# Side-chain swaps in a minibinder against a Sphingomonas ATPase

Target, a Sphingomonas ATPase or possibly one domain of it: MKACMVAAAALLVASAPARATVLASSGNGFEVESRVDTALPPAALFRAFGDLPSWWSAEHSYSGKSANLSLDLKPGGCWCERLPSGGGVEHMRVAFVDPPSRIVLTGALGPLLAEATTGVMQVVIEPSATGSSLVINYRAAGFAKGGAARLAPAVDQVLAIQAKRLAARAEELARKR

Starting binder, 72 residues: NENIDVAVEWIQRARTDDEILFLAAWFMAAYSPQLSRAEKRDWRRRLERFLKRRLSPSGYERAKVYMDKFLS

Here is the predicted structure of the unmutated complex.
């Protein structure tokens, strides 16, 4: 009896690392940007973005539970968090949506919520030769104790983590379809 | 190092367990990939002392989960 050896080809799920950059940092303002390249079409990333609780990490929520996050992806819609105590957090607010390519949000995100600071987040998803490019840009300005610019490295790193998670979630969903 | 001093300065203004834990987790996640094992031990020692004073007992148990995740 000949043993039929079936060579299982390991599927390499290659996701490009997020490229994170502090683009500007001076005085009471900063700009950070993260980029992730993916094999997925823009619509898949856009759809995954709308399911915020599934990709935003729980440790970067006030409640410690991503299930308490919500996103109403329309102008005036909230990126909000319900607190079990009965309170809530407005992390960002949707200002513009052009499916599947562009979202603009305003707000202080989280670390700047208690300061006289706010910002603009722009999410851009463009087709490329091999799939699409996801870019998350965040610009913040205002008054914060010690200067808002001191937060730029921390905001940059966490947004890069989240951009990677968004792309990974979108890839997971595409495999299930 | 200077990044932990920045983190402690920002956390000191927070009032509730939820606010304190949010900022602490944010800074630990942001900086832990850059820290050596020795630096992680130093960050953990300093944050344990600081957070134990600032958090309720249950809040501190939540903080330990984050420190185990990022600073081990």
């Amino acid at each position: 009896m000949k043993a039929c050896m079936v060579a299982a080809a390991a599927l390499l799920v290659a996701s490009a690392p997020a490229r994170a950059t502090v683009l500007a940092s001076s005085g009471n303002g900063f700009e950070v940007e993260s980029r992730v390249d993916t094999a997925l079409p823009p619509a898949a990333l856009f759809r995954a973005f709308g399911d915020l609780p599934s990709w935003w990490s729980a440790e970067h929520s006030y409640s410690g539970k991503s299930a308490n996050l919500s996103l109403d992806l329309k102008p005036g819609g909230c990126w909000c968090e319900r607190l079990p105590s009965g309170g809530g957090v407005e992390h960002m607010r949707v200002a513009f949506v052009d499916p599947p390519s562009r979202i603009v949000l305003t707000g202080a995100l989280g670390p700047l919520l208690a300061e006289a600071t706010t910002g603009v987040m722009q999410v851009v998803i463009e087709p490329s030769a091999t799939g699409s490019s996801l870019v998350i840009n965040y610009r913040a300005a205002g008054f914060a104790k010690g200067g808002a610019a001191r937060l730029a490295p921390a905001v940059d790193q966490v947004l890069a983590i989240q951009a990677k998670r968004l792309a990974a979630r979108a890839e997971e969903l595409a495999r299930k379809r | 190092n200077e990044n932990i001093d920045v983190a402690v300065e920002w956390i000191q203004r927070a009032r509730t367990d939820d606010e304190i834990l949010f900022l602490a987790a944010w800074f630990m996640a942001a900086y832990s990939p850059q820290l050596s094992r020795a630096e992680k031990r130093d960050w953990r020692r300093r944050l344990e002392r600081f957070l134990k004073r600032r958090l309720s007992p249950s809040g501190y148990e939540r903080a330990k989960v984050y420190m185990d995740k990022f600073l081990s």

The target site combined a helical stretch, from R150 to I161, with loops carrying E59, H60, Y62, P111 and E115. The binder's helix 2 lay across it, with W26 among target W56, H60, L109, P111, A154, V155 and V158. Binder helix 1 met target E115, R150 and L151, while helix 4 reached target E59 and Y62.

All structures and binding outcomes here were computed, and none was measured. Each variant was built on and compared with the reference, meaning the best design up to that point. Swaps always name binder residues.

## W10F and Y66H

This double swap ranked worse than the starting design. In helix 1, W10 had touched target E115, A144 and L151, whereas the smaller F10 reached only L151. In helix 4, H66 did not keep the tyrosine's hold on target E59. Binder E19 and F22 also lost contacts, and the cost could not be assigned to either swap alone.

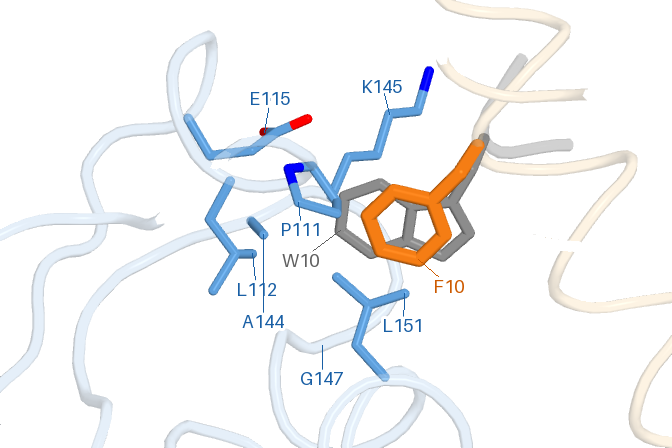
W10F near target E115, A144 and L151, with the old side chain gray, the new one orange and target residues blue. These views use one predicted model apiece and draw its polar contacts as dashes; only those that persist from model to model count as bonds in the text.

## F27W and A30D

The variant carrying F27W and A30D was a far poorer predicted binder. Both positions lie in helix 2, where F27 had rested on target L151 and A154, and A30 on A154 and Q157. The variant could not be placed reliably on the target. A larger ring or a partly buried carboxylate might each disturb such close packing, but the two were not separated.

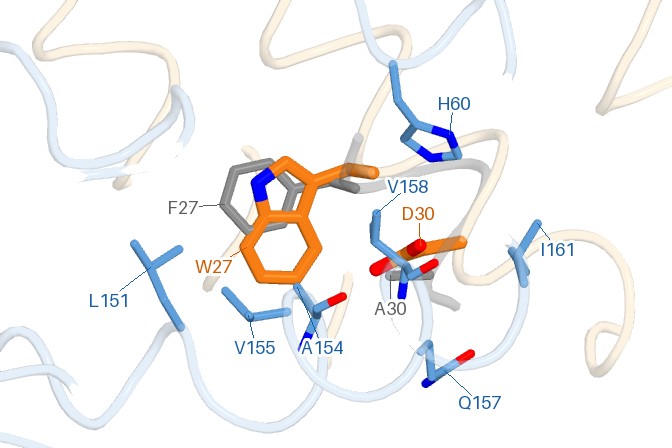
F27W and A30D beside target L151, A154 and Q157.

## F27Y

Alone, F27Y was computed to be unfavorable. The tyrosine kept the contacts with target L151 and A154, but binder E19 and R62 both lost hold of target Y62. The added hydroxyl may have suited this nonpolar patch poorly, although the local contacts did not show why.

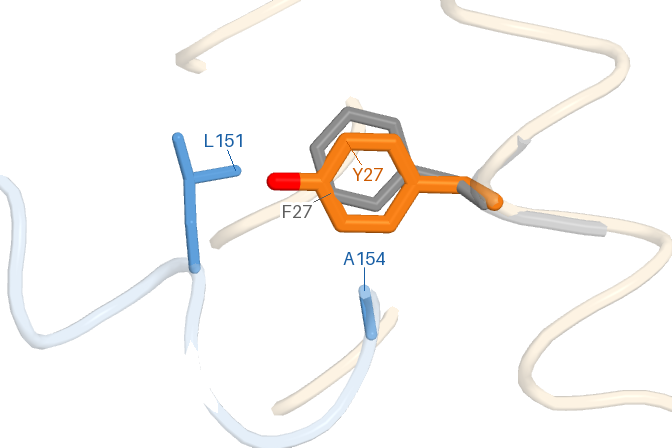
F27Y with target L151 and A154.

## W10Y

With tyrosine at position 10, the design was predicted to bind more weakly. Y10 still met target E115 and L151 but no longer reached A144. Farther off, binder W26 lost target L109, and binder R62 lost its hydrogen bond to the backbone of target Y62. The phenol apparently could not substitute for the indole without unsettling the fit elsewhere.

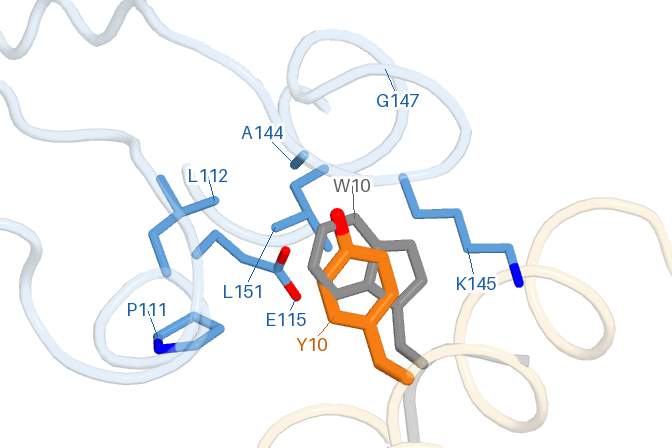
W10Y among target E115, A144 and L151.

## V6F

V6F gave a better predicted binder and became the reference. The valine in helix 1 had only grazed target R150, while the phenylalanine lay against both R150 and L151. A ring can cover a leucine and the aliphatic part of an arginine together, and this probably outweighed the loss of the salt bridge between binder E9 and target R150.

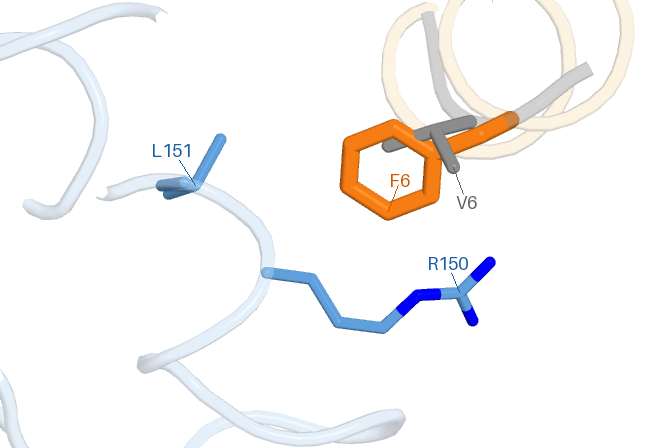
V6F next to target R150 and L151.

## A30K and R62F

Together, these swaps ranked far worse than the new reference. A30 had sat against target A154, and binder R62 in helix 4 had hydrogen-bonded to the backbone of target Y62 and S63. No trustworthy bound arrangement emerged. Lysine may have been too long for the space at position 30, and phenylalanine cannot donate those hydrogen bonds, so either could have contributed.

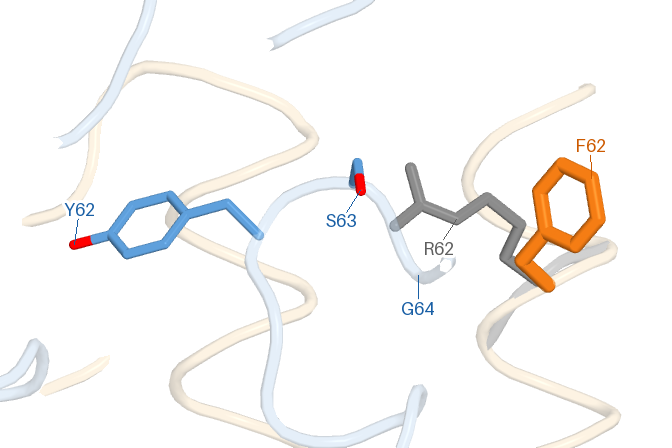
R62F near target Y62, S63 and G64, with the variant laid onto the earlier design's pose.

## Y31L

Y31L left the ranking essentially unchanged and was not kept. In this background, neither tyrosine nor leucine at this helix 2 position stayed in contact with the target. Binder W26 and F27 lost touch with target A154, at no evident cost.

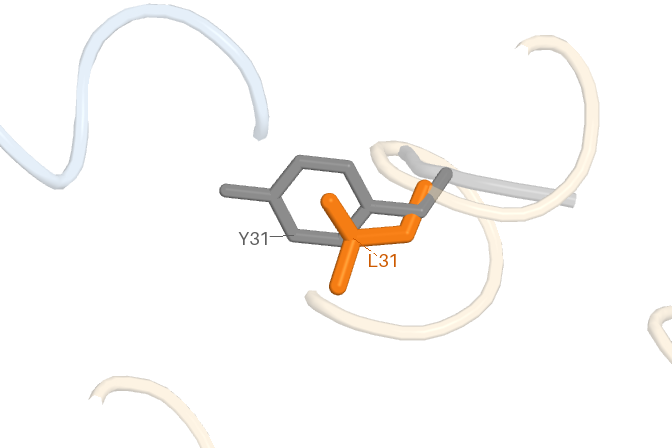
Y31L, with no target residue close enough to be drawn.

## A29F

Predicted binding was about the same with A29F, so the reference stood. The alanine in helix 2 had only brushed target H60, Q157, V158 and I161, and the phenylalanine settled against all of them. There was evidently room for a ring, but the contacts did not explain why filling it brought no gain.

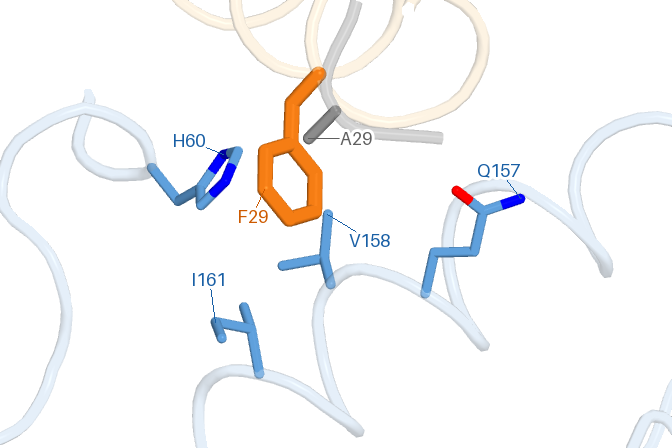
A29F among target H60, Q157, V158 and I161.

## K69F

K69F was computed to be strongly unfavorable. The lysine in helix 4 had lain along target E59 and formed a salt bridge with it, whereas the phenylalanine hardly reached it. Binder R62 also lost its bond to the backbone of target S63. Removing the acid's charged partner was the likeliest cause.

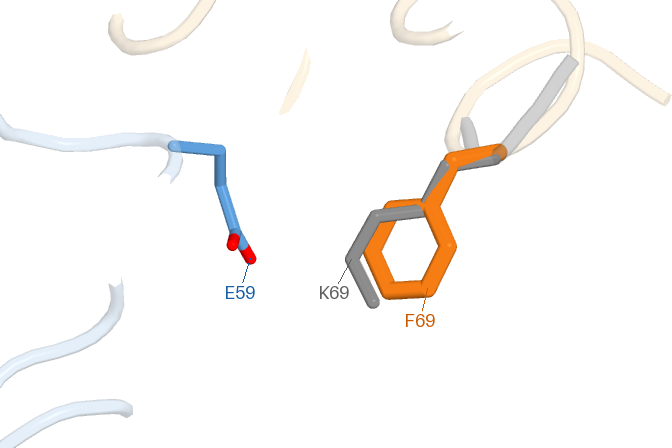
K69F beside target E59.

## E19W

Tryptophan at position 19 made a much poorer predicted binder. E19, in helix 2, had touched target Y62, and W19 extended to L113 and A114 as well. However, binder F22 lost target H60 and P111, and binder R62 lost its bond to the target Y62 backbone. The bulky indole seems to have gained peripheral contacts at the expense of central ones.

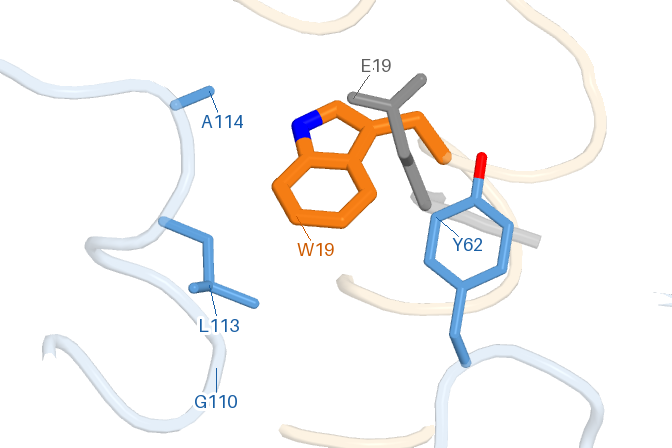
E19W near target Y62, L113 and A114.

## R62Q

R62Q ranked level with the reference and was not carried forward. The glutamine had no lasting contact with the target, so the arginine's hydrogen bonds to the backbone of target Y62 and S63 appeared dispensable. That cast more suspicion on A30K in the earlier pair, although phenylalanine at binder position 62 could have caused trouble of its own.

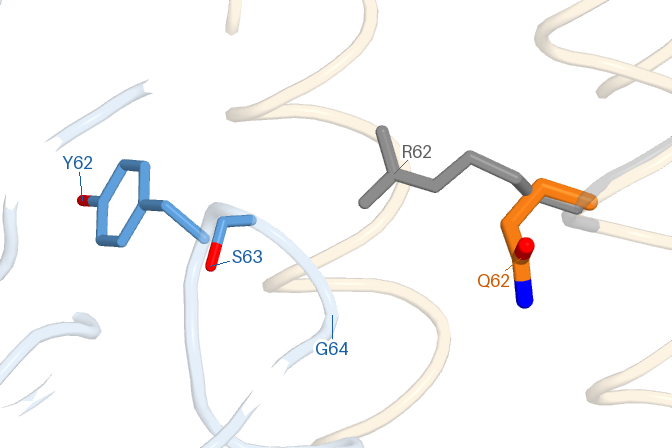
R62Q near target Y62, S63 and G64.

## A25V

The A25V variant was predicted to bind more weakly. A25, in helix 2, had been just within reach of target E59 and H60, and the valine pressed against E59. Binder R62 lost its bonds to the target backbone, and binder R13 lost target K145. Even a modest increase in bulk may have pushed the helix away from this loop.

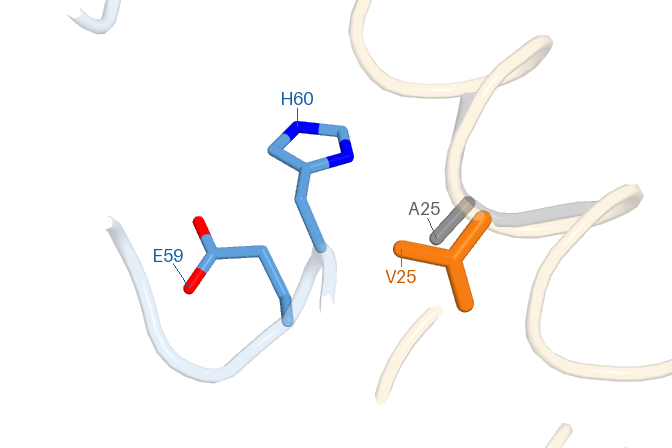
A25V facing target E59 and H60.

## W10F and P33G

This pair ranked better and became the reference, with F6 retained. F10 kept target E115 and L151 while giving up A144. In helix 2, P33 had skimmed target Q157, and G33 made no lasting contact. Binder F22 gained target H91, and binder A30 and Y31 gained P153, while binder F27 lost A154.

Replacing proline may have let helix 2 reseat, and the smaller ring may have fitted well beside F6. This variant could not divide the credit, and W10F had earlier belonged to a poorer design with V6, P33 and H66.

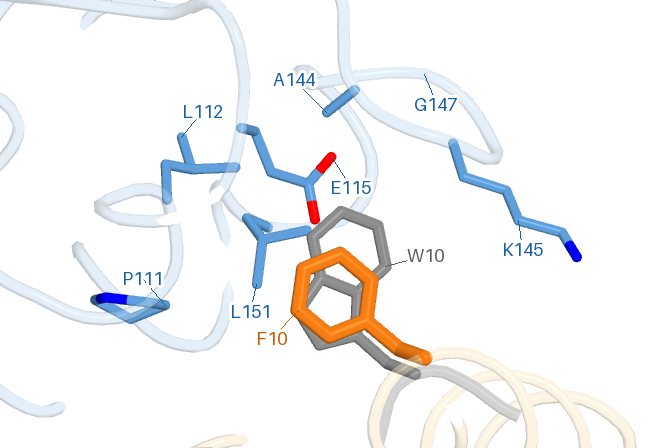
W10F among target E115, A144 and L151.

## A25R

A25R ranked far worse than the updated reference. Unlike the alanine, which scarcely met the target, arginine formed a salt bridge with target E59 and hydrogen bonds to the backbone of E59, S61 and Y62. But the binder shifted, its D18 and E19 leaving target Y62 and its F22 leaving H60. As with valine, extra bulk here probably disrupted more than it added.

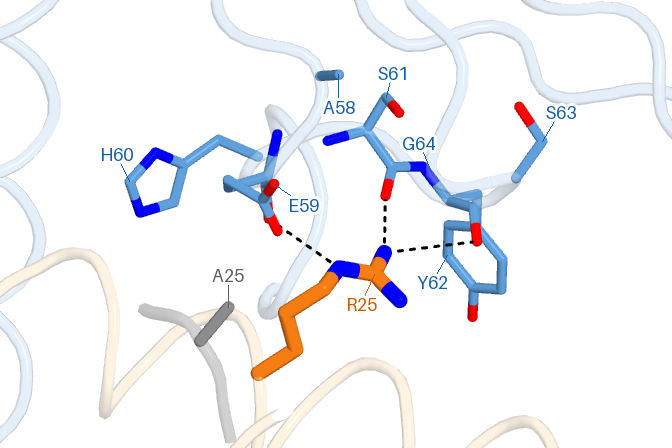
A25R beside target E59, H60, S61 and Y62.

## F6V and F10W

Restoring both original helix 1 residues, with G33 still present, was computed to be very unfavorable. V6 touched target R150 but not L151. W10 lost target E115, gained L112 and A144, and hydrogen-bonded to the P111 backbone. The salt bridge from binder E9 returned, yet binder F22 lost target H91, A30 lost P153 and K69 packed less closely with E59. G33 was evidently not enough without the phenylalanine pair.

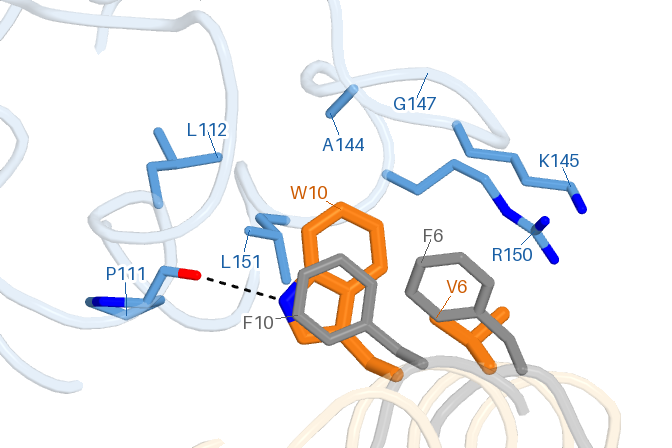
F6V and F10W near target P111, L112, A144, R150 and L151.

## A25R and Q34N

Combining A25R with Q34N gave a far poorer predicted binder. In helix 2, N34 hydrogen-bonded to target Q157, where Q34 had made no stable contact. R25 again bonded to the backbone of target E59, S61 and Y62, and the binder again shifted, losing the same D18, E19 and F22 contacts. Since A25R alone had behaved similarly, the arginine was the probable cause.

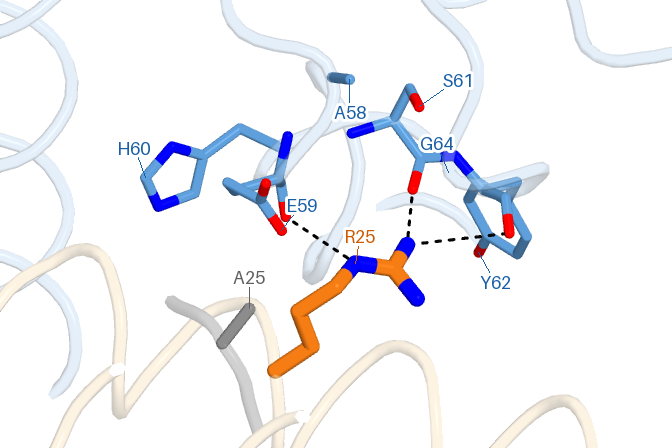
A25R near target E59, H60, S61 and Y62.

## F6V

With only F6V, the design was predicted to bind more weakly. Valine kept target R150 but lost L151, and the contacts from binder F22 to target H91 and from A30 to P153 disappeared. The restored salt bridge from binder E9 to target R150 did not compensate. The drop was smaller than when F10W came too, suggesting that phenylalanine was also preferable at position 10 in this background.

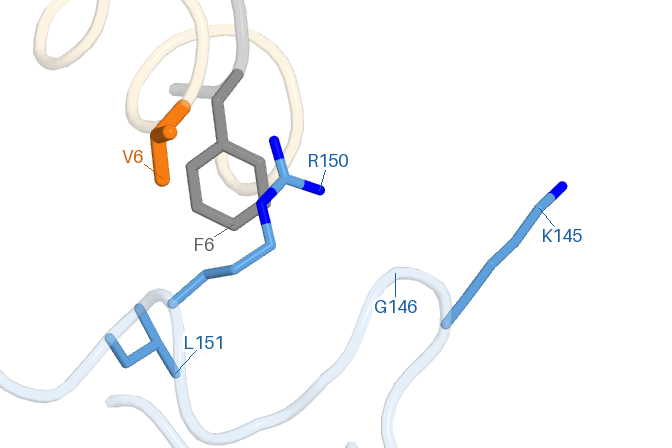
F6V next to target R150 and L151.

## The best design and what the target favored

The best design carried V6F, W10F and P33G. It ranked far better than the start and had a confidently predicted interface.

Final binder: NENIDFAVEFIQRARTDDEILFLAAWFMAAYSGQLSRAEKRDWRRRLERFLKRRLSPSGYERAKVYMDKFLS

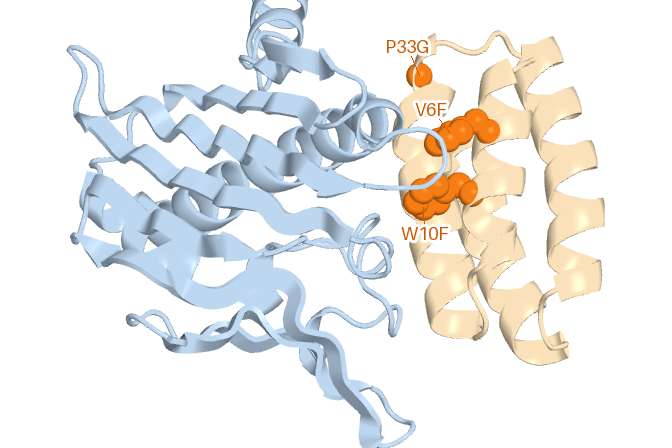
The whole final complex, with the target pale blue, the binder pale orange and the side chains that differ from the start as orange spheres.

The predictions favored an aromatic, largely nonpolar binder face. F6 covered target R150 and L151, and F10 adjoined it on L151 and E115, although the advantage of F10 appeared only in designs with G33. Binder F22, L23 and W26 formed the center around target P111, with F22 and W26 also meeting H60, but these were never swapped. At position 27, phenylalanine was preferred to tyrosine.

The predictions also favored lysine at binder position 69 to pair with target E59, and alanine at 25 to sit close to the same loop. Alanine at 30 looked prudent, though charged replacements were tried only in pairs. Positions 29, 31 and 62 tolerated their single swaps without gain. The changes to avoid were added bulk at 19 or 25, valine at 6 and loss of the charge at 69. New contacts or hydrogen bonds did not pay when they loosened binder F22 from the target's loops.